# Fitting a nanobody to a helical face of a bacterial monooxygenase

How does a binder cover a helical surface where nonpolar side chains lie among glutamates, arginines and a lysine? Burying the nonpolar groups is favorable, but burying a charged neighbor without a partner is costly. The antibiotic biosynthesis monooxygenase of Lichenicoccus roseus poses this problem, here to a nanobody of 117 residues. All structures and binding effects below come from computation, and none has been measured.

Target sequence, possibly a single domain: MLEVAVEHKAEFLEMCRLDSVGSTTSEPGCRQFDLLTSDEAPDEVVLFEVYDDKSAFDHHLTTPHYKTFAAAVERLGVKERRVRFLNRHNL

Starting nanobody: QVQLQESGGGLVQAGGSLRLSCAASGSDFRFNTMGWYRQAPGKQRELVAVILDKLIIYADSVKGRFTISRDNAKNTVYLQMDSLRPEDTAVYYCNALDFDEPIKEYWGQGTQVTVSS

Structure prediction before any mutation:
Amino acid sequence: MLEVAVEHKAEFLEMCRLDSVGSTTSEPGCRQFDLLTSDEAPDEVVLFEVYDDKSAFDHHLTTPHYKTFAAAVERLGVKERRVRFLNRHNL
Amino acid sequence: QVQLQESGGGLVQAGGSLRLSCAASGSDFRFNTMGWYRQAPGKQRELVAVILDKLIIYADSVKGRFTISRDNAKNTVYLQMDSLRPEDTAVYYCNALDFDEPIKEYWGQGTQVTVSS
């Protein structure tokens, strides 16, 4: 769960989309990468990401599209409010 | 280090076209992210387009009218702007990410694009 100032939200969502497209098209271990927002919390962006295993996630952190996203997080002052690693029990 | 040289701005009538160029030097840009931002008077700087290898994103306001491309042999990124509108009037900035450790972000000085009705 990420928090971004509303005036930067449009740019941040586009940078999230670059990371999402890069992950789903060039990382065999990335199964899903969703960008989610809430009308109830307009400053929040949720990234829902599915990887085959931890090794696939660790590889994602080395990719150019992740690094591009990470630079945007720094420049836009985006805050990571909560990160949870979950096990999926359905396909 | 990345140094950015922008060119191609100017005055154009609505419906016209311009091509912006940004030459980058000081690192291998085959793997670096480059992009274009713009700032109109009284507004915040906004994203126009980003290119990373084959990955391209556009702001919704320019989709279908603007095309970003890159010539890796020349370390140059381009922005082809077609069907220009008066609301596209802004200073356009080139942006580049250097993936050397630590990751560094570089900006050009900007080029003025003015679209008259």

Numbering is sequential along each chain, without an antibody numbering scheme. Target residues are labelled as such, and all others belong to the nanobody. Each mutant is built from and compared with the baseline, the best design so far.

At the start, CDR2 lies along the target's Glu14 to Gly22 and reaches its Pro64 and His65, while CDR3 covers target residues from Pro64 to Arg75. Thr33 in CDR1 hydrogen-bonds to target Thr68, and framework Tyr37 to target Glu11 and Arg75.

## Ile57Phe/Asp98Glu/Pro102Ser/Glu105Ser

Ile57 in CDR2 rests on target Glu14, Met15 and Leu18. In CDR3, Glu105 forms a salt bridge with target Arg75, while Asp98 and Pro102 make no lasting contact. For binding to the target, this set is predicted to be detrimental and is dropped. No reliable pose emerges, so contacts cannot explain the result, though serine could not preserve the salt bridge.

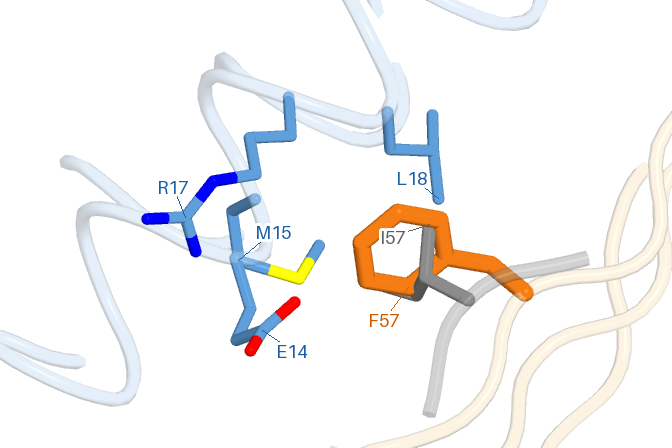
Ile57Phe beside target Glu14, Met15, Arg17 and Leu18, with the old side chain gray, the new one orange and target residues blue. Only one of the repeated predictions is pictured each time, with dashes for its possible hydrogen bonds; only those that persist from model to model count as bonds in the text.

## Leu52Ala/Leu55Phe/Leu97Ile/Glu105Trp

In CDR2, Leu52 touches target Pro64 and His65, and Leu55 touches target Val21 and Gly22. In CDR3, Leu97 lies on target Thr68 and Ala71, and Glu105 pairs with target Arg75. Flag on this mutant: a predicted affinity gain, making it the baseline.

Ala52 now meets target Leu18, Phe55 reaches target Gly22 and Ser26, and Ile97 keeps target Ala71. Trp105 spreads over target Ala71, Ala72 and Arg75. Alanines leave room on a helix for a flat ring, so this packing may outweigh the lost salt bridge, although no mutation is isolated.

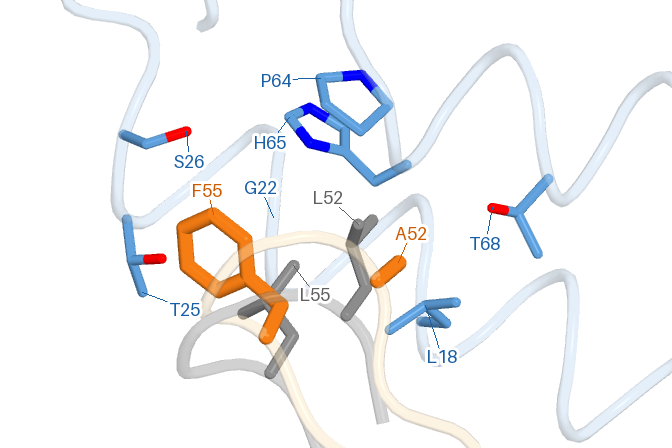
Leu55Phe and Leu52Ala near target Leu18, Gly22, Ser26, Pro64 and His65.

## Phe31Ile/Phe55Leu/Ile57Val/Trp105Glu

Phe31 in CDR1 has no stable contact. Phe55 touches target Gly22 and Ser26, Ile57 target Arg17 and Leu18, and Trp105 target Ala71, Ala72 and Arg75. This variant is computed to be a worse binder than the baseline and is set aside.

Ile31 stays clear, Leu55 shifts to target Leu18 and Val21, and Val57 keeps only target Leu18. Glu105 restores the salt bridge but misses target Ala72. Reduced coverage at 57 and 105 is a plausible cause.

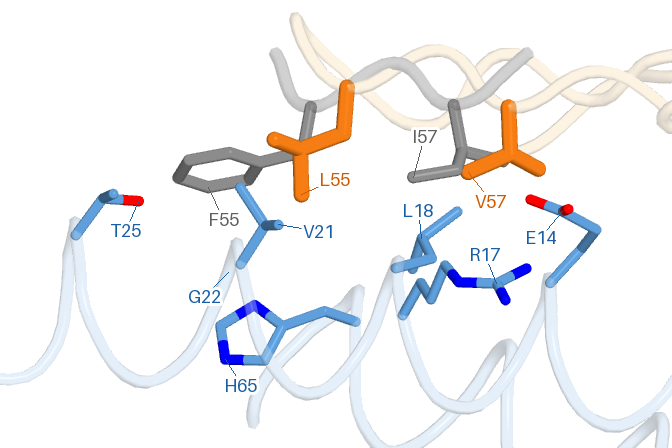
Phe55Leu and Ile57Val near target Arg17, Leu18, Val21 and Gly22.

## Asp53Leu/Ile97Met

Next comes Asp53Leu/Ile97Met. Asp53 in CDR2 sits against target Pro64, and Ile97 against target Ala71. The pair is predicted to hurt binding badly and is discarded. With no dependable pose, the cause is unclear: removing the aspartate might disturb CDR2, or the longer methionine might fit poorly.

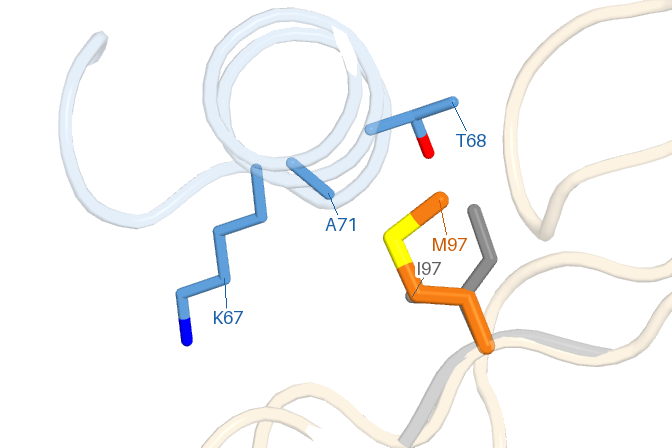
Ile97Met laid onto the baseline's pose, beside target Lys67, Thr68 and Ala71.

## Ala52Leu/Phe55Leu/Ile57Tyr/Trp105Gln

Ala52 touches target Leu18, Phe55 target Gly22 and Ser26, and Ile57 target Arg17 and Leu18. Trp105 covers target Ala71, Ala72 and Arg75. The modelled effect on binding is detrimental, so the baseline stands.

Leu52 returns to target Pro64 and His65, and Leu55 touches target Leu18. Tyr57 hydrogen-bonds to target Glu14, and Gln105 to target Arg75 and the backbone of Ala71. However, Tyr37 loses its hydrogen bonds, and target Ala72 is uncovered. These losses may outweigh the new bonds.

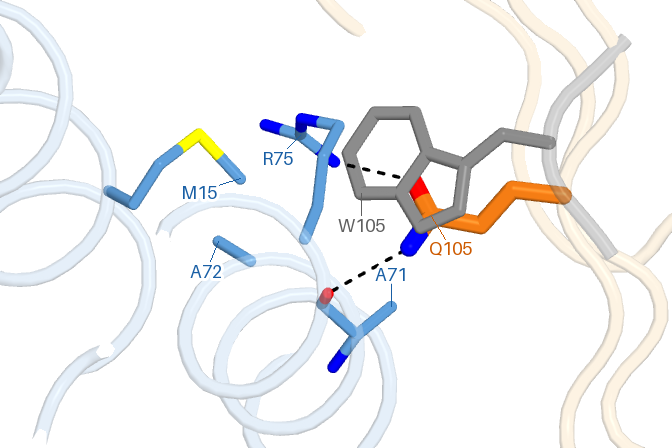
Trp105Gln near target Met15, Ala71, Ala72 and Arg75.

## Lys104Arg/Trp105Asp

Lys104 in CDR3 has no steady partner, whereas Trp105 lies across target Ala71, Ala72 and Arg75. Flag on this pair: a large predicted affinity loss, and it is not kept. The mutant has no convincing pose. Trp105Asp is the likelier cause, since aspartate offers neither the surface of tryptophan nor the reach of glutamate.

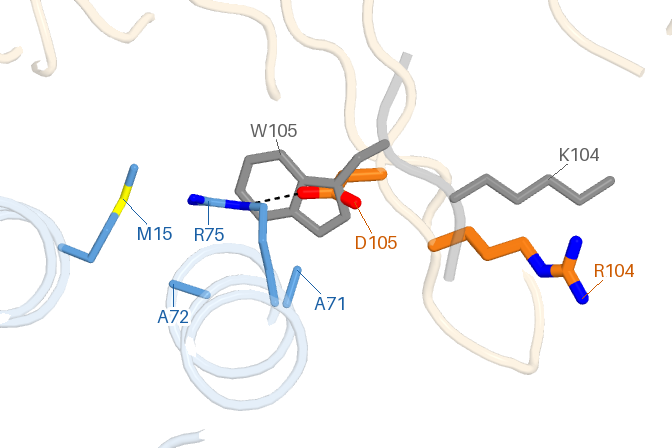
Trp105Asp and Lys104Arg, with target Met15, Ala71, Ala72 and Arg75.

## Phe99Trp

Phe99 in CDR3 leans on target Lys67 and Thr68. The variant is predicted to bind about as well as the baseline, so phenylalanine stays. Trp99 touches target Pro64 and Lys67, Ile103 gains target Glu74, and Ile97 loses target Ala71. The larger ring seems to redistribute packing without improving it.

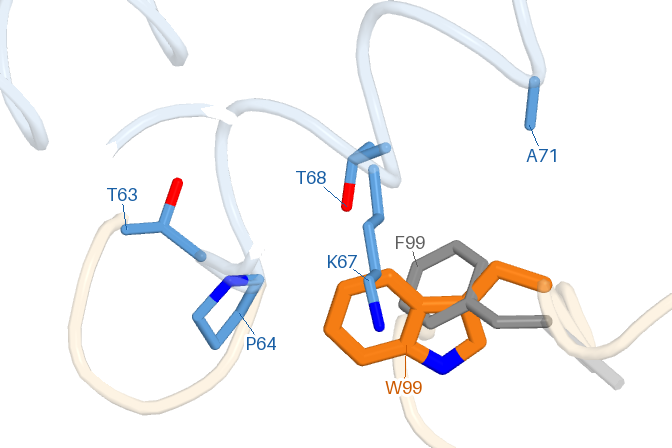
Phe99Trp near target Pro64, Lys67, Thr68 and Ala71.

## Phe99Gln

Consider now a polar replacement for the ring that lies on target Lys67 and Thr68. It is expected to hurt binding and is left behind.

Gln99 touches target Lys67 and hydrogen-bonds to target Thr68 and the backbone of Pro64, while Leu47 loses target Met15. Since both aromatics do better, this position probably benefits more from a broad nonpolar face than from hydrogen bonds that water could also supply.

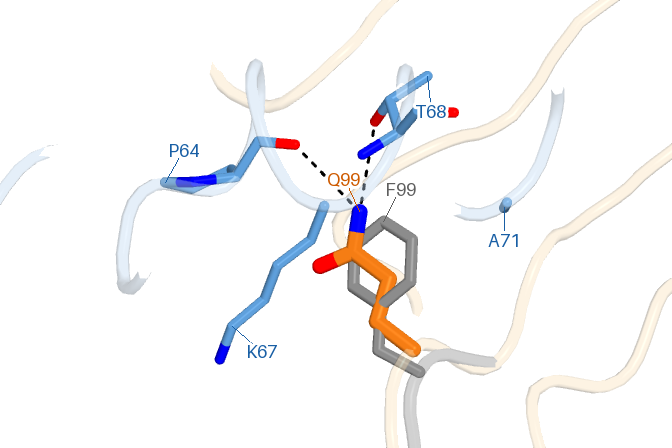
Phe99Gln near target Pro64, Lys67, Thr68 and Ala71.

## Asn32Glu/Phe55Leu

Asn32 in CDR1 makes no lasting contact, and Phe55 touches target Gly22 and Ser26. For binding, the pair is predicted to be beneficial and becomes the baseline.

Glu32 reaches target Pro64, and Leu55 settles on target Leu18 and Val21, although Leu47 loses target Glu11 and Met15. The added CDR1 contact or the aliphatic packing could be responsible. Leu55 also appeared in poorer mutants, which shows how little a combination says about one member.

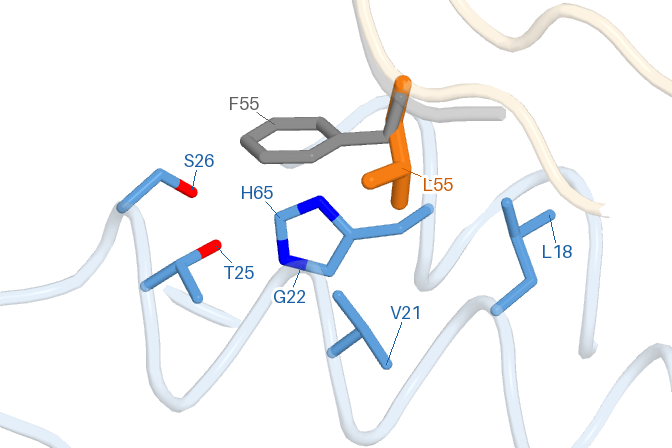
Phe55Leu near target Leu18, Val21, Gly22 and Ser26.

## Ala59Asn

Ala59 in CDR2 only grazes target Glu14. Flag on Ala59Asn: probably no change in computed affinity, so alanine remains. Asn59 also just brushes that glutamate, apparently gaining nothing from its amide. Elsewhere, Asp60 is no longer near the like charge of target Glu14, but Arg45 approaches target Arg75.

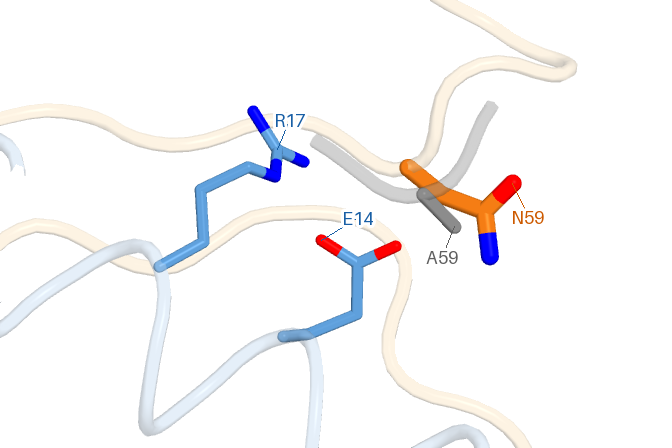
Ala59Asn beside target Glu14 and Arg17.

## Ile57Tyr

Ile57 rests on target Arg17 and Leu18. The tyrosine variant is a better predicted binder than the baseline and replaces it.

Tyr57 keeps those contacts and hydrogen-bonds to target Glu14. It likely suits this mixed patch because its ring covers nonpolar atoms while its hydroxyl satisfies a carboxylate. Glu32 also gains a salt bridge to target Lys67, and Trp105 a hydrogen bond to the backbone of target Ala71, though Tyr37 loses its bond to target Arg75. This result suggests that the earlier Tyr57 mutant suffered from its other mutations.

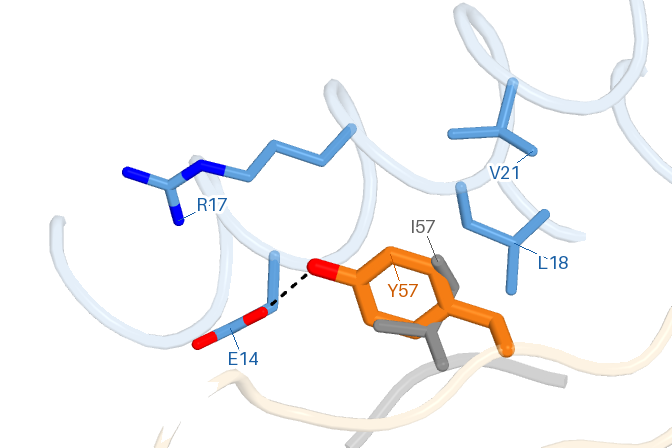
Ile57Tyr near target Glu14, Arg17, Leu18 and Val21.

## Ala52Met/Lys54Asp/Ala59Val/Glu101Gly

In this baseline, Ala52 touches target Pro64 and Ala59 skims target Glu14. Lys54 in CDR2 and Glu101 in CDR3 have no stable partners. The set is predicted to help binding and is carried forward.

Met52 reaches target Leu18, Pro64, His65 and Thr68, its flexible chain plausibly filling the space between the helices. Asp54 lies against target Pro64 and His65 and hydrogen-bonds to the histidine. Val59 presses on target Glu14, Gly101 makes no contact, and Tyr37 regains its bond to target Arg75. The credit cannot be divided among the mutations.

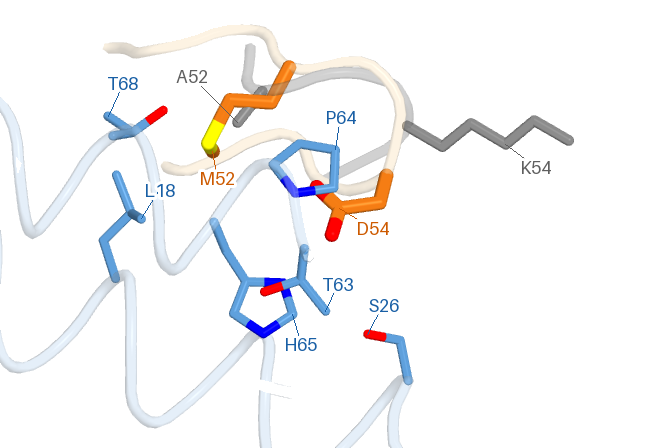
Ala52Met and Lys54Asp near target Leu18, Pro64, His65 and Thr68.

## Ile103Val

Ile103 in CDR3 touches target Ala71. For binding, Ile103Val is neutral in the prediction, and isoleucine is retained. Valine keeps the same contact, so the extra carbon appears to matter little.

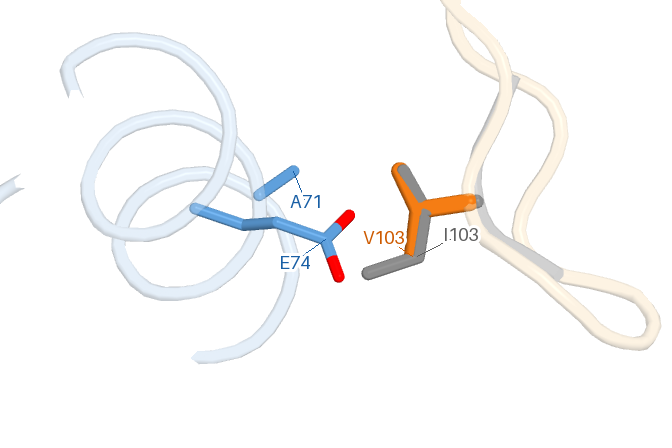
Ile103Val beside target Ala71 and Glu74.

## Leu55Ile/Tyr57Met/Val59Asp/Ile97Pro

Leu55 now touches target Leu18 and Gly22. Tyr57 bonds to target Glu14 and covers its Arg17 and Leu18, while Val59 meets target Glu14 and Ile97 target Ala71. Flag on this mutant: a steep predicted loss of affinity, which rules it out.

No trustworthy pose is available to explain it. Methionine lacks the tyrosine hydroxyl, Asp59 could repel target Glu14, and proline could distort the base of CDR3.

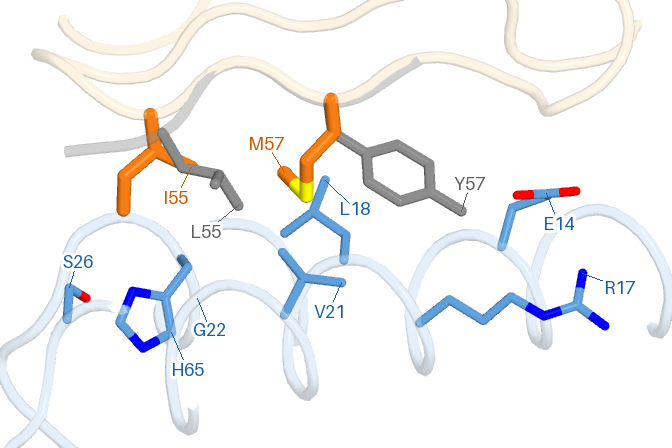
Tyr57Met and Leu55Ile laid onto the baseline's pose, near target Glu14, Arg17, Leu18 and Gly22.

## Thr33Ile/Met52Tyr/Leu55Gly/Trp105Ser

Thr33 hydrogen-bonds to target Thr68, and Met52 spans target Leu18, Pro64, His65 and Thr68. Leu55 touches target Leu18 and Gly22, and Trp105 covers target Ala71, Ala72 and Arg75. This variant is modelled as a far worse binder than the baseline and is dropped.

The pose is too uncertain to assign blame. The mutations remove a hydroxyl and much nonpolar surface, and a rigid ring may crowd position 52.

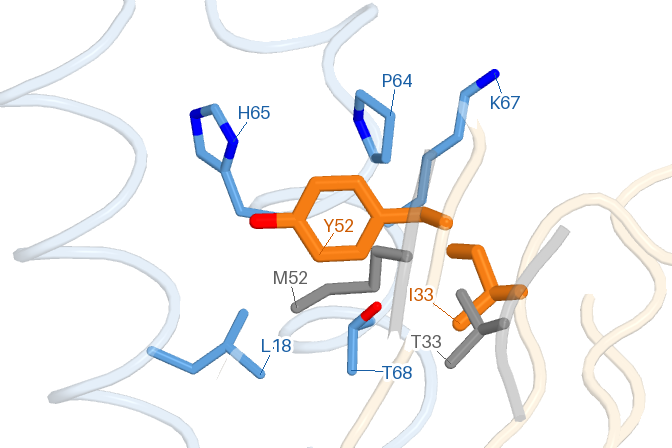
Met52Tyr and Thr33Ile near target Leu18, Pro64, His65 and Thr68.

## Thr33Val/Leu55Val/Tyr57Ile/Ile103Pro

Here Thr33 and Tyr57 give up the hydroxyls that bond to target Thr68 and Glu14, respectively. Leu55 starts on target Leu18 and Gly22, and Ile103 on target Ala71. The combination is predicted to hurt binding greatly and is not adopted.

Val33 scarcely reaches target Pro64 and Thr68, and Val55 keeps only target Gly22. Ile57 lies on target Leu18 and Val21, while Pro103 still touches target Ala71. Tyr37 also loses its bonds to target Glu11 and Arg75, so the loss of polar anchors is a likely explanation.

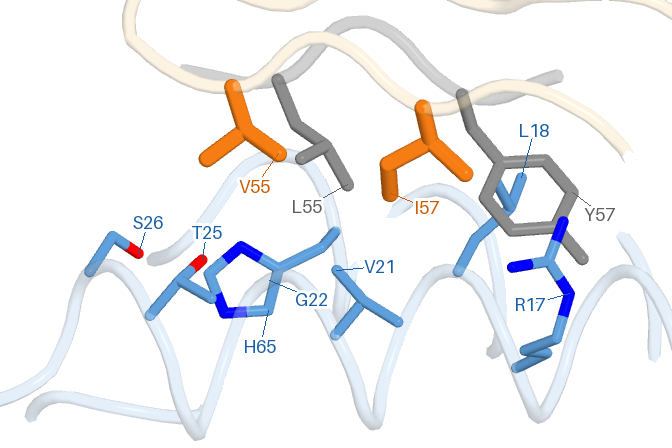
Tyr57Ile and Leu55Val near target Arg17, Leu18, Val21 and Gly22.

## Asp54Lys/Tyr57Leu

Asp54 hydrogen-bonds to target His65 and touches its Pro64. Tyr57 bonds to target Glu14 while covering its Arg17 and Leu18. The computed effect on binding is strongly detrimental, and the baseline is unchanged.

Lys54 finds no steady partner, and Leu57 keeps the packing without the hydrogen bond. Glu32 loses its salt bridge, and Gln44 its bond to the backbone of target Glu7. Nonpolar contact alone seems unable to replace these interactions.

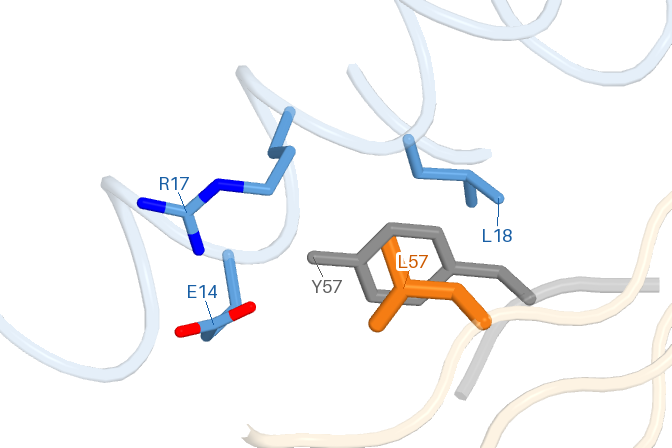
Tyr57Leu beside target Glu14, Arg17 and Leu18.

## The resulting design

The best design is the baseline set by Ala52Met/Lys54Asp/Ala59Val/Glu101Gly. Relative to the start, it carries Asn32Glu/Leu52Met/Lys54Asp/Ile57Tyr/Ala59Val/Leu97Ile/Glu101Gly/Glu105Trp. It is predicted to bind far better, with a confidently modelled interface.

Final nanobody: QVQLQESGGGLVQAGGSLRLSCAASGSDFRFETMGWYRQAPGKQRELVAVIMDDLIYYVDSVKGRFTISRDNAKNTVYLQMDSLRPEDTAVYYCNAIDFDGPIKWYWGQGTQVTVSS

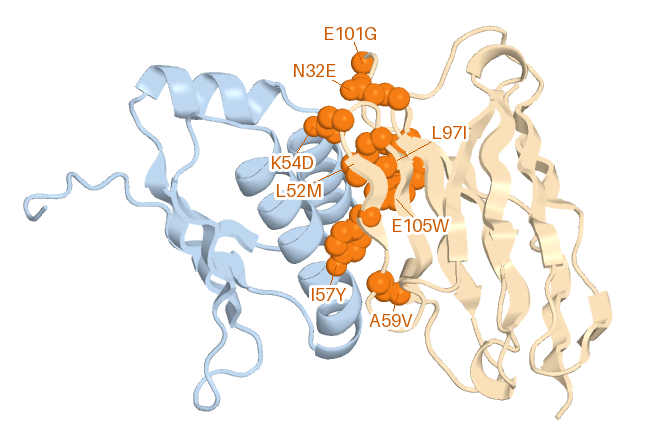
The final complex, with the target pale blue, the nanobody pale orange and side chains that differ from the start as orange spheres.

## What this target wants from a binder

The predictions favor nonpolar coverage of target Leu18, Pro64 and Ala71, with polar partners around it. Single mutations give the clearest evidence: tyrosine at 57 to reach target Glu14, and an aromatic at 99 against target Lys67. Position 103 accepts isoleucine or valine.

Evidence from combinations favors tryptophan at 105 over target Ala71, Ala72 and Arg75, flexible methionine at 52, and aspartate at 54 for target His65. Leu55, Val59 and Ile97 supply further aliphatic packing. Glu32 pairs with target Lys67, Thr33 with target Thr68, and Tyr37 with target Glu11 and Arg75, although none is varied alone.

The predictions argue against trading the rings at 99 and 105 for smaller polar side chains, even ones that form hydrogen bonds or a salt bridge. They also discourage giving up the polar groups at 33, 54 and 57 and, less certainly, placing an acid at 59 beside target Glu14.